Designing a minibinder against a Rhodococcus DUF3168 protein

The target is a DUF3168 domain-containing protein from an unclassified Rhodococcus, or possibly one domain of it: MTFPDVLALLCESMTAELGVRTVTDLPPDFTPPIIQVVTIDDIPRDKPFNGRHLRTTVSVDVLYFGLKSGPDPLADLRALAERGSDWLNNWRADGIVVDERTRPVRRPDYNPKVLRYGGVVDFLCKPL

The starting binder has 74 residues: SDEEFYDARFEMQAAILDVIRAVKRRNAGSGKSNEELRREAEREAEREGLKQFPPEQMDEFRELLRAALERKFN

This is the structural model for those sequences.
Amino acid sequence: MTFPDVLALLCESMTAELGVRTVTDLPPDFTPPIIQVVTIDDIPRDKPFNGRHLRTTVSVDVLYFGLKSGPDPLADLRALAERGSDWLNNWRADGIVVDERTRPVRRPDYNPKVLRYGGVVDFLCKPL
Amino acid sequence: SDEEFYDARFEMQAAILDVIRAVKRRNAGSGKSNEELRREAEREAEREGLKQFPPEQMDEFRELLRAALERKFN
């Protein structure tokens, strides 16, 4: 029995179903729109038995990147982030319960050429 | 067993979050306060919990529900 690989599942499923490239590590020359999923924490939710846990929570920062181009680029990015949030709240995967902690909000970036939104999602996991 | 305990908790958390999401979704734009939505979610989750879980598990269910409502409406 092994825990589901939340980040791998997110990258595959979000890319396929939202139609936006979803990665764990941004390529150095990425072009928005792109979504990055970053593990913030992985916390056991049970007392260990025989040095093994039966439940964990994987906390993920879901980051949505957009270009500063077009007639209303912030509105476009907000719409992408809302699509992502809606998708996550309806996503079903074996051994995973989705618990959105924060809805996506504007996250300033040091790179002035990109716009960024981010939201935190907790994934309650059991081994399969 | 411990596995049975954590399996039940997992199902309880799934059921609770489904109710909360449904309550928020159907009341989008309604103008209801967070407190009104919390009470609606609490009543509905209690009702759904009683359908899904045996009486001896309902104390644990209610504890998880209280914690979720606190996080999701405060």

The site spans the target's strand residues Ile96 to Glu100, Leu124 and Cys125, loop residues including Leu54, Arg55, Arg92, Gly95 and Lys126, and helical Asn89 and Asn90. The binder lays its first helix across this surface, while its third helix reaches target Asp99. All structures and outcomes here are computed predictions, untested by experiment. Each mutant is compared with the parent sequence, the best binder up to that point.

Binder Asp2 grazes target Phe49 and Leu54, while Lys72, in the third helix, forms a salt bridge with target Asp99 and a hydrogen bond to the Glu100 backbone. Does mutating aspartate 2 and lysine 72 both to asparagine send predicted binding up, down or nowhere? Far down. No reliable bound structure emerges. Losing the salt bridge is a plausible cause, though the two mutations cannot be separated.

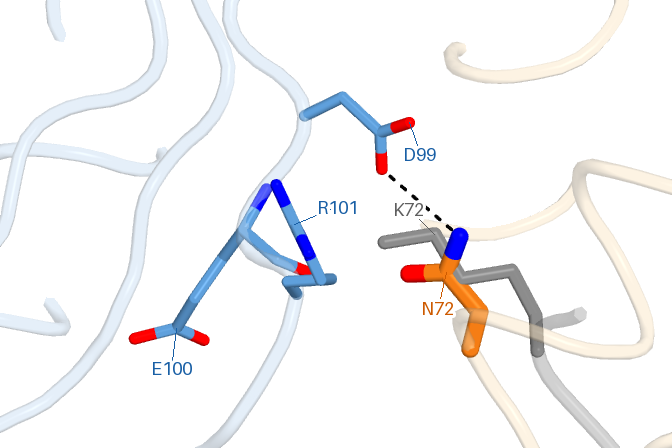
Lysine 72 to asparagine near target Asp99 and Glu100, with the old side chain gray, the new one orange and target residues blue. Dashes in these pictures mark polar contacts in a single prediction; only those that persist from model to model count as bonds in the text.

Binder Arg9, in the first helix, has no lasting contact with the target. How does arginine 9 to valine change modelled engagement? It strengthens it, and this mutant becomes the parent sequence. Valine makes no lasting contact either, so the contacts leave the gain unexplained.

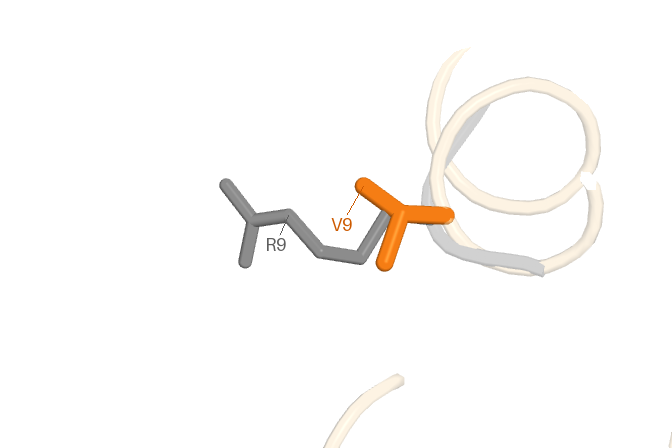
Arginine 9 to valine, with no target residue near enough to draw.

Binder Phe10 rests against target Arg55, Gly95, Ile96, Val97, Cys125 and Lys126. Should we expect phenylalanine 10 to tryptophan to bind better or worse? Much worse. The larger ring hydrogen-bonds to the target's Leu124 backbone but leaves Cys125, and may sit awkwardly in this setting.

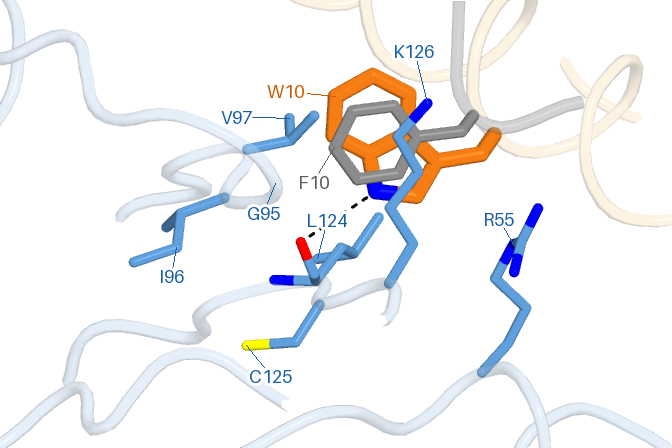
Phenylalanine 10 to tryptophan amid target Arg55, Val97, Leu124 and Cys125.

Binder Arg25 just brushes target Asn90. Is predicted binding up, down or flat with arginine 25 to lysine? Flat, so the parent sequence stays. Lysine holds no steady contact, but there seems to have been little to lose.

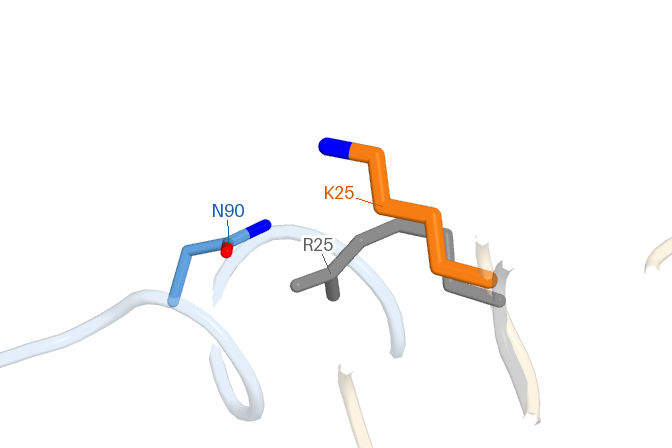
Arginine 25 to lysine near target Asn90.

Binder Tyr6 lies against target Asp46, Leu54 and Arg55, with a backbone hydrogen bond to Arg55. What does tyrosine 6 to asparagine do to computed engagement? It strengthens it, and the mutation is carried forward. Asparagine gives up Asp46 but keeps the other partners and hydrogen-bonds to Arg55. That arginine now meets binder Val9 instead of Asp7 and Phe10, suggesting that the smaller residue lets it resettle.

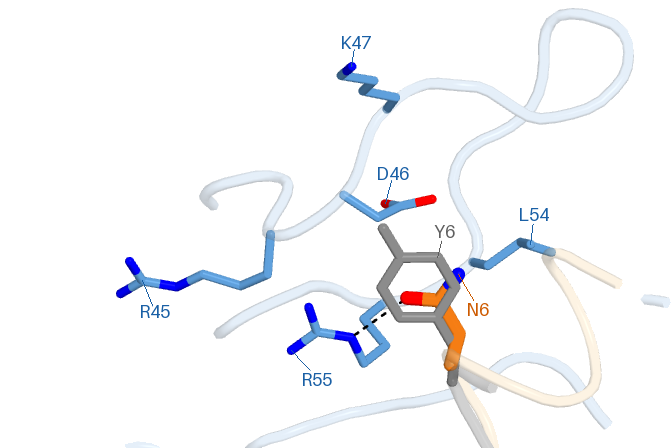
Tyrosine 6 to asparagine beside target Asp46, Leu54 and Arg55.

Binder Gln13 touches target Leu124, and Ala14 touches target Val97. Would glutamine 13 to phenylalanine with alanine 14 to tryptophan be predicted to bind better or worse? Far worse. The rings add contacts with target Val97 and Arg92 respectively, but binder Phe10 loses Gly95 and Ile96. The added bulk may lever the helix out of place.

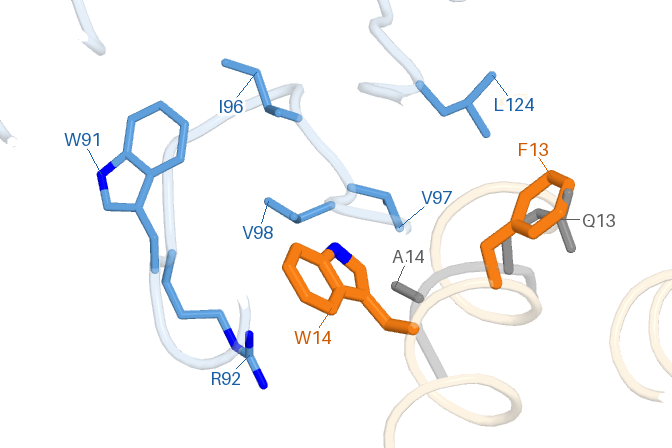
Glutamine 13 to phenylalanine and alanine 14 to tryptophan near target Arg92, Val97 and Leu124.

Binder Phe10 now sits on target Gly95 to Val97, Cys125 and Lys126, and Arg25 hydrogen-bonds to target Asn90. Which way does predicted binding move with phenylalanine 10 to tryptophan plus arginine 25 to lysine? Up, and both join the parent sequence. Tryptophan keeps the ring's partners and adds hydrogen bonds to the target's Gly95 and Leu124 backbones, while lysine only skims Asn90. Neither mutation helped alone earlier. Perhaps binder Asn6 has made room for tryptophan by shifting target Arg55, but no mutant isolates that effect.

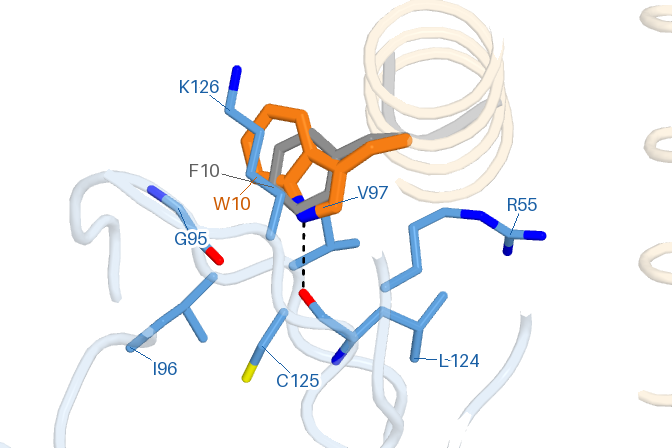
Phenylalanine 10 to tryptophan among target Gly95, Val97, Leu124 and Cys125.

Binder Asp7 and Asp18 form salt bridges with target Lys126 and Arg92 respectively. How is modelled engagement affected by aspartate 7 to tyrosine with aspartate 18 to threonine? It weakens. Tyrosine leans on target Leu54 and Lys126, and threonine finds no steady partner. The new packing probably cannot repay the lost charge pairing.

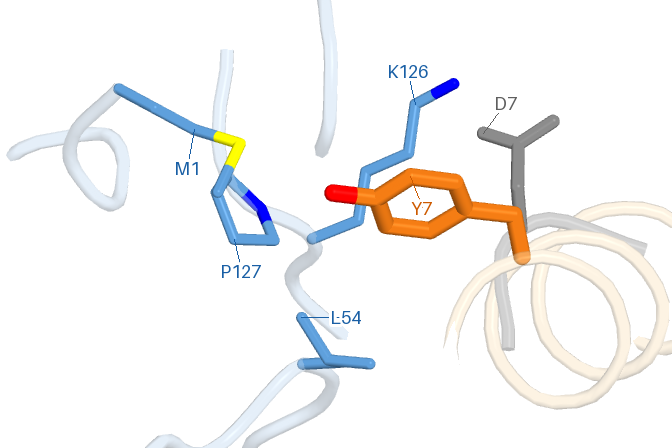
Aspartate 7 to tyrosine near target Leu54 and Lys126.

Binder Glu11 also pairs with target Lys126. Is glutamate 11 to aspartate expected to bind better or worse? Worse. Aspartate has the same charge but hardly reaches the lysine, so length seems to matter.

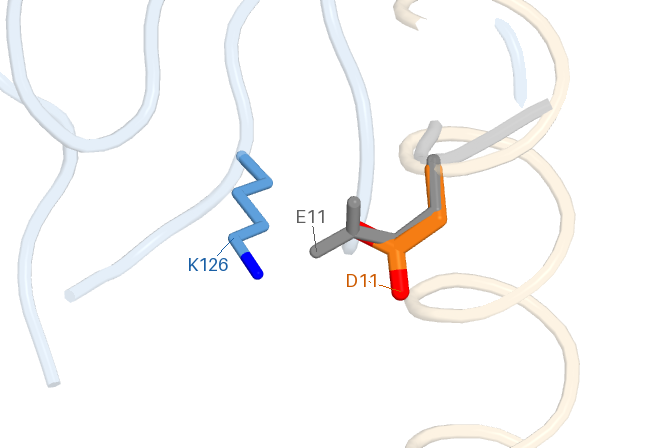
Glutamate 11 to aspartate beside target Lys126.

Return to binder Gln13, which rests on target Leu124. Up, down or flat: what is predicted for glutamine 13 to valine? Sharply down. Valine still touches Leu124, so the contacts offer no explanation.

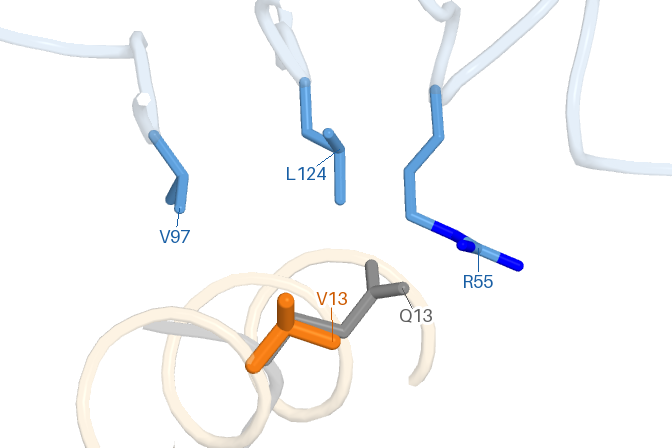
Glutamine 13 to valine near target Val97 and Leu124.

Binder Leu17 lies against target Asp99. How does leucine 17 to tyrosine alter computed engagement? It leaves it about the same, and leucine stays. Tyrosine touches target Val97 and hydrogen-bonds to Asp99. Binder Arg71 gains a salt bridge with target Asp122 but nears the like-charged Arg101, so gains and costs may cancel.

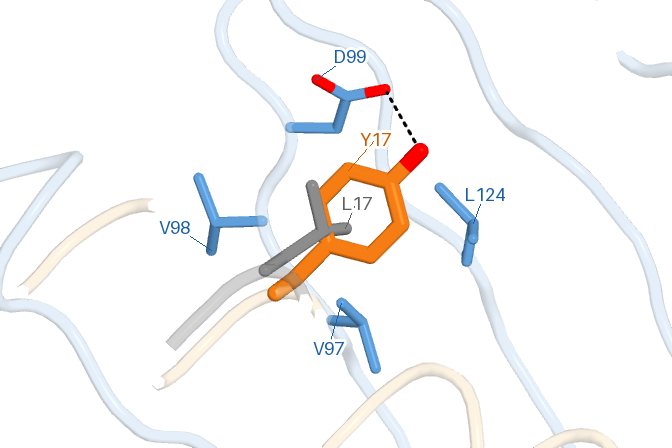
Leucine 17 to tyrosine beside target Val97 and Asp99.

Binder Asp7 pairs with target Lys126, and Trp10 combines packing with hydrogen bonds to the target backbone. Is the prediction better or worse for aspartate 7 to glutamate with tryptophan 10 to methionine? Much worse. Glutamate keeps its salt bridge. Methionine packs widely but makes no hydrogen bonds, and binder Glu11 loses Lys126, which casts suspicion on the loss of the ring.

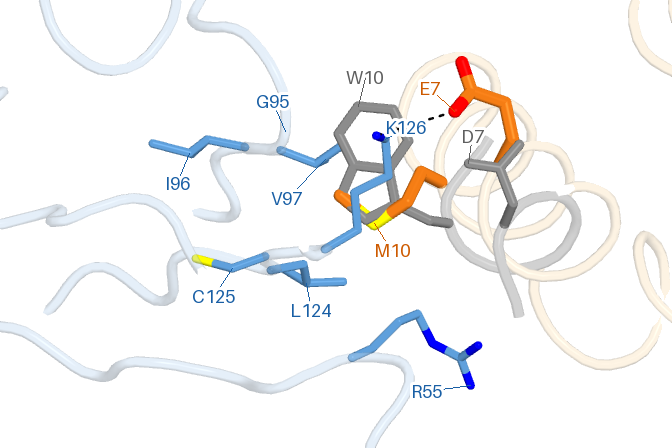
Aspartate 7 to glutamate and tryptophan 10 to methionine near target Val97, Leu124 and Lys126.

Binder Lys72 holds target Asp99 and the Glu100 backbone. Where does lysine 72 to arginine take predicted binding? Far down. Both interactions survive, so the contacts do not account for the drop. Keeping the charge is apparently not enough.

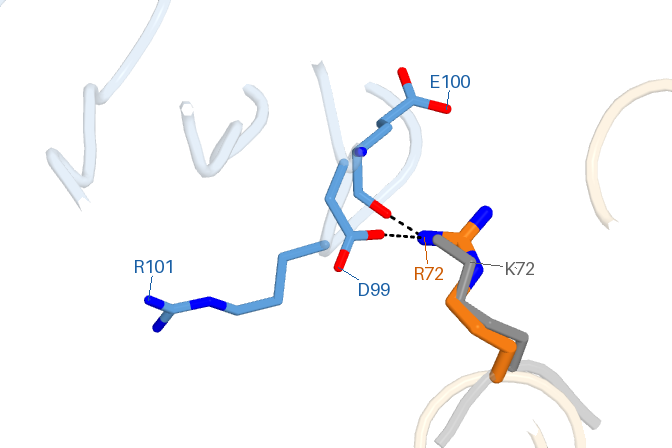
Lysine 72 to arginine beside target Asp99 and Glu100.

Binder Trp10 spans the target's strands, while Lys25 skims target Asn90. What happens to modelled engagement with tryptophan 10 to methionine and lysine 25 to glutamine? It weakens greatly. Glutamine has no stable contact, and again the position 10 hydrogen bonds and binder Glu11's salt bridge vanish. Methionine, common to both such mutants, is the likelier cause.

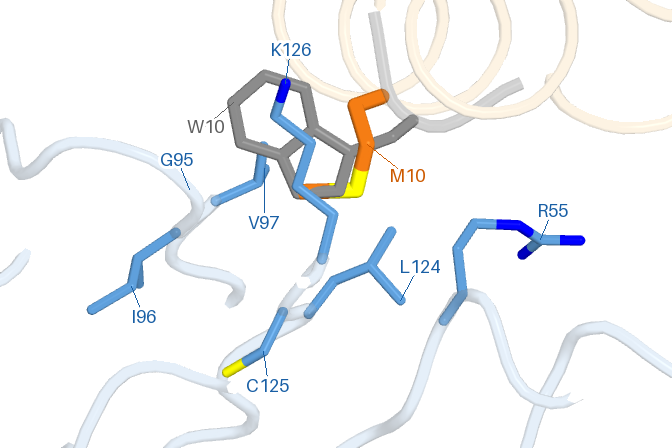
Tryptophan 10 to methionine amid target Gly95, Val97, Leu124 and Lys126.

Binder Asn6 hydrogen-bonds to target Arg55, and Asp18 pairs with target Arg92. Should asparagine 6 to alanine with aspartate 18 to isoleucine be expected to bind better or worse? Far worse. Alanine keeps only target Leu54, and isoleucine scarcely meets Arg92. Both arginines lose a polar partner, and either loss could be responsible.

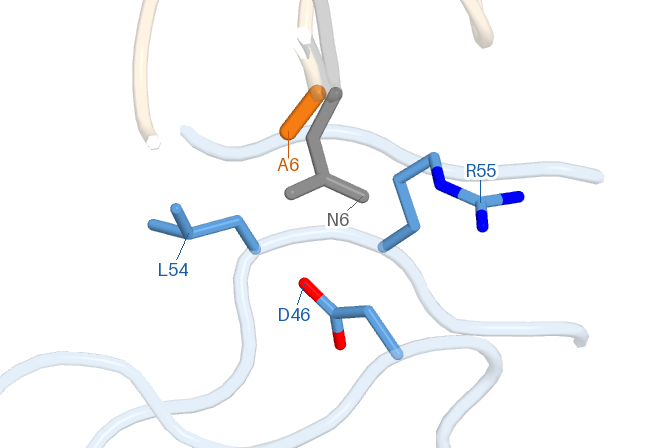
Asparagine 6 to alanine near target Leu54 and Arg55.

Binder Val9 now rests against target Arg55. Does predicted binding rise, fall or hold with valine 9 to phenylalanine? It falls steeply, with no dependable bound structure to inspect. A rigid ring may not fit where compact valine or flexible arginine could.

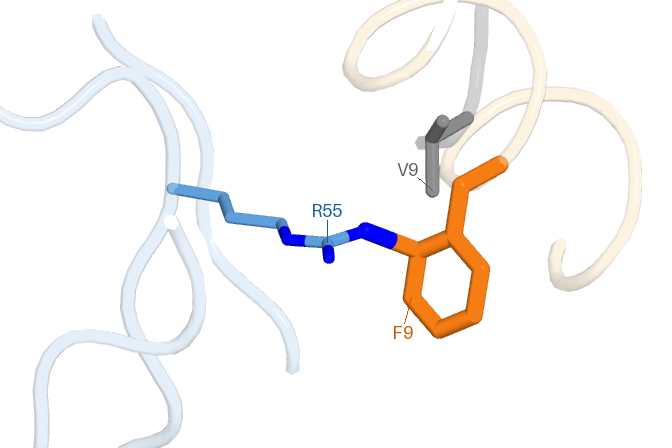
Valine 9 to phenylalanine beside target Arg55.

Binder Glu3 touches target Phe49 and Leu54, and Trp10 covers Gly95 to Val97, Cys125 and Lys126. How does computed engagement respond to glutamate 3 to tryptophan with tryptophan 10 to glutamine? It weakens greatly. The new tryptophan trades Phe49 for target Met1 and Pro127. Glutamine retains the backbone hydrogen bonds but packs only against Val97 and Lys126, and binder Glu11 loses its salt bridge. Hydrogen bonds probably cannot replace the ring, though position 3 may share the blame.

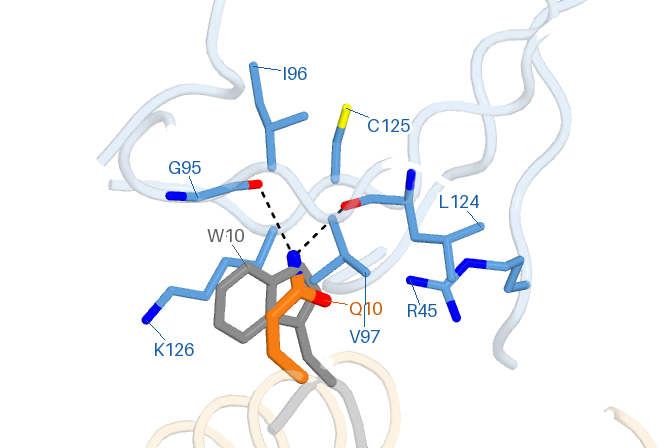
Tryptophan 10 to glutamine among target Gly95, Val97, Leu124 and Lys126.

Binder Asp2 grazes target Phe49 and Leu54. Binder Arg21 hydrogen-bonds to the target's Asn89 and Val98 backbones, close to the positive Arg92. Is aspartate 2 to serine with arginine 21 to lysine predicted to bind better or worse? Better, and both are kept. Serine settles against Phe49, while lysine retains the Val98 bond and no longer crowds Arg92. Closer packing, reduced repulsion or both may explain the gain.

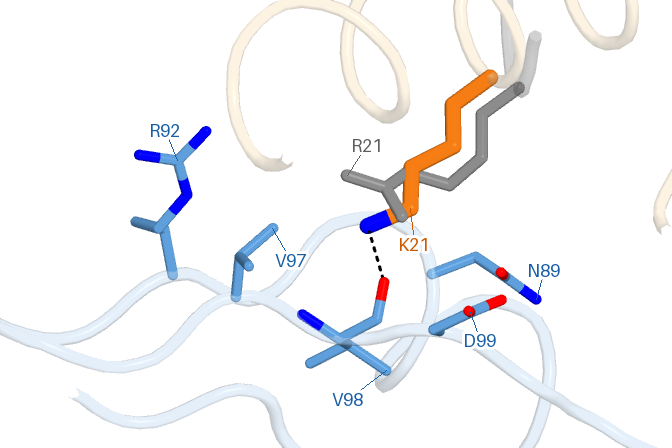
Arginine 21 to lysine near target Asn89, Arg92 and Val98.

That mutant is the best overall, with a confidently modelled interface and far better predicted binding than the start. It carries Ser2, Asn6, Val9, Trp10, Lys21 and Lys25: SSEEFNDAVWEMQAAILDVIKAVKKRNAGSGKSNEELRREAEREAEREGLKQFPPEQMDEFRELLRAALERKFN

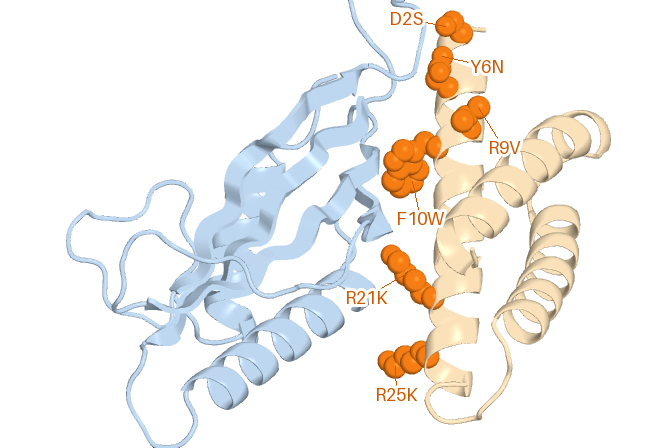
The final complex, with the target pale blue, the binder pale orange and side chains that differ from the start as orange spheres.

So what does this target want? The predictions favor an aromatic ring at binder position 10, against target Gly95 to Val97, Cys125 and Lys126, with tryptophan succeeding only alongside binder Asn6 and Lys25. Near target Arg55, they favor a small hydrogen-bonding residue at position 6 and compact valine at 9. Binder Gln13 and Ala14 are best left against target Leu124 and Val97, while position 17 accepts leucine or tyrosine.

Around this center, the predictions favor matched charges: binder Asp7 and Glu11 for target Lys126, Asp18 for target Arg92, and lysine specifically at 72 for target Asp99. Binder Ser2 and Lys21 are favored as a pair. They argue against rings at 9 or at 13 and 14 together, valine at 13, removing the ring at 10, shortening Glu11, and trading polar partners of the target's basic residues for uncharged packing.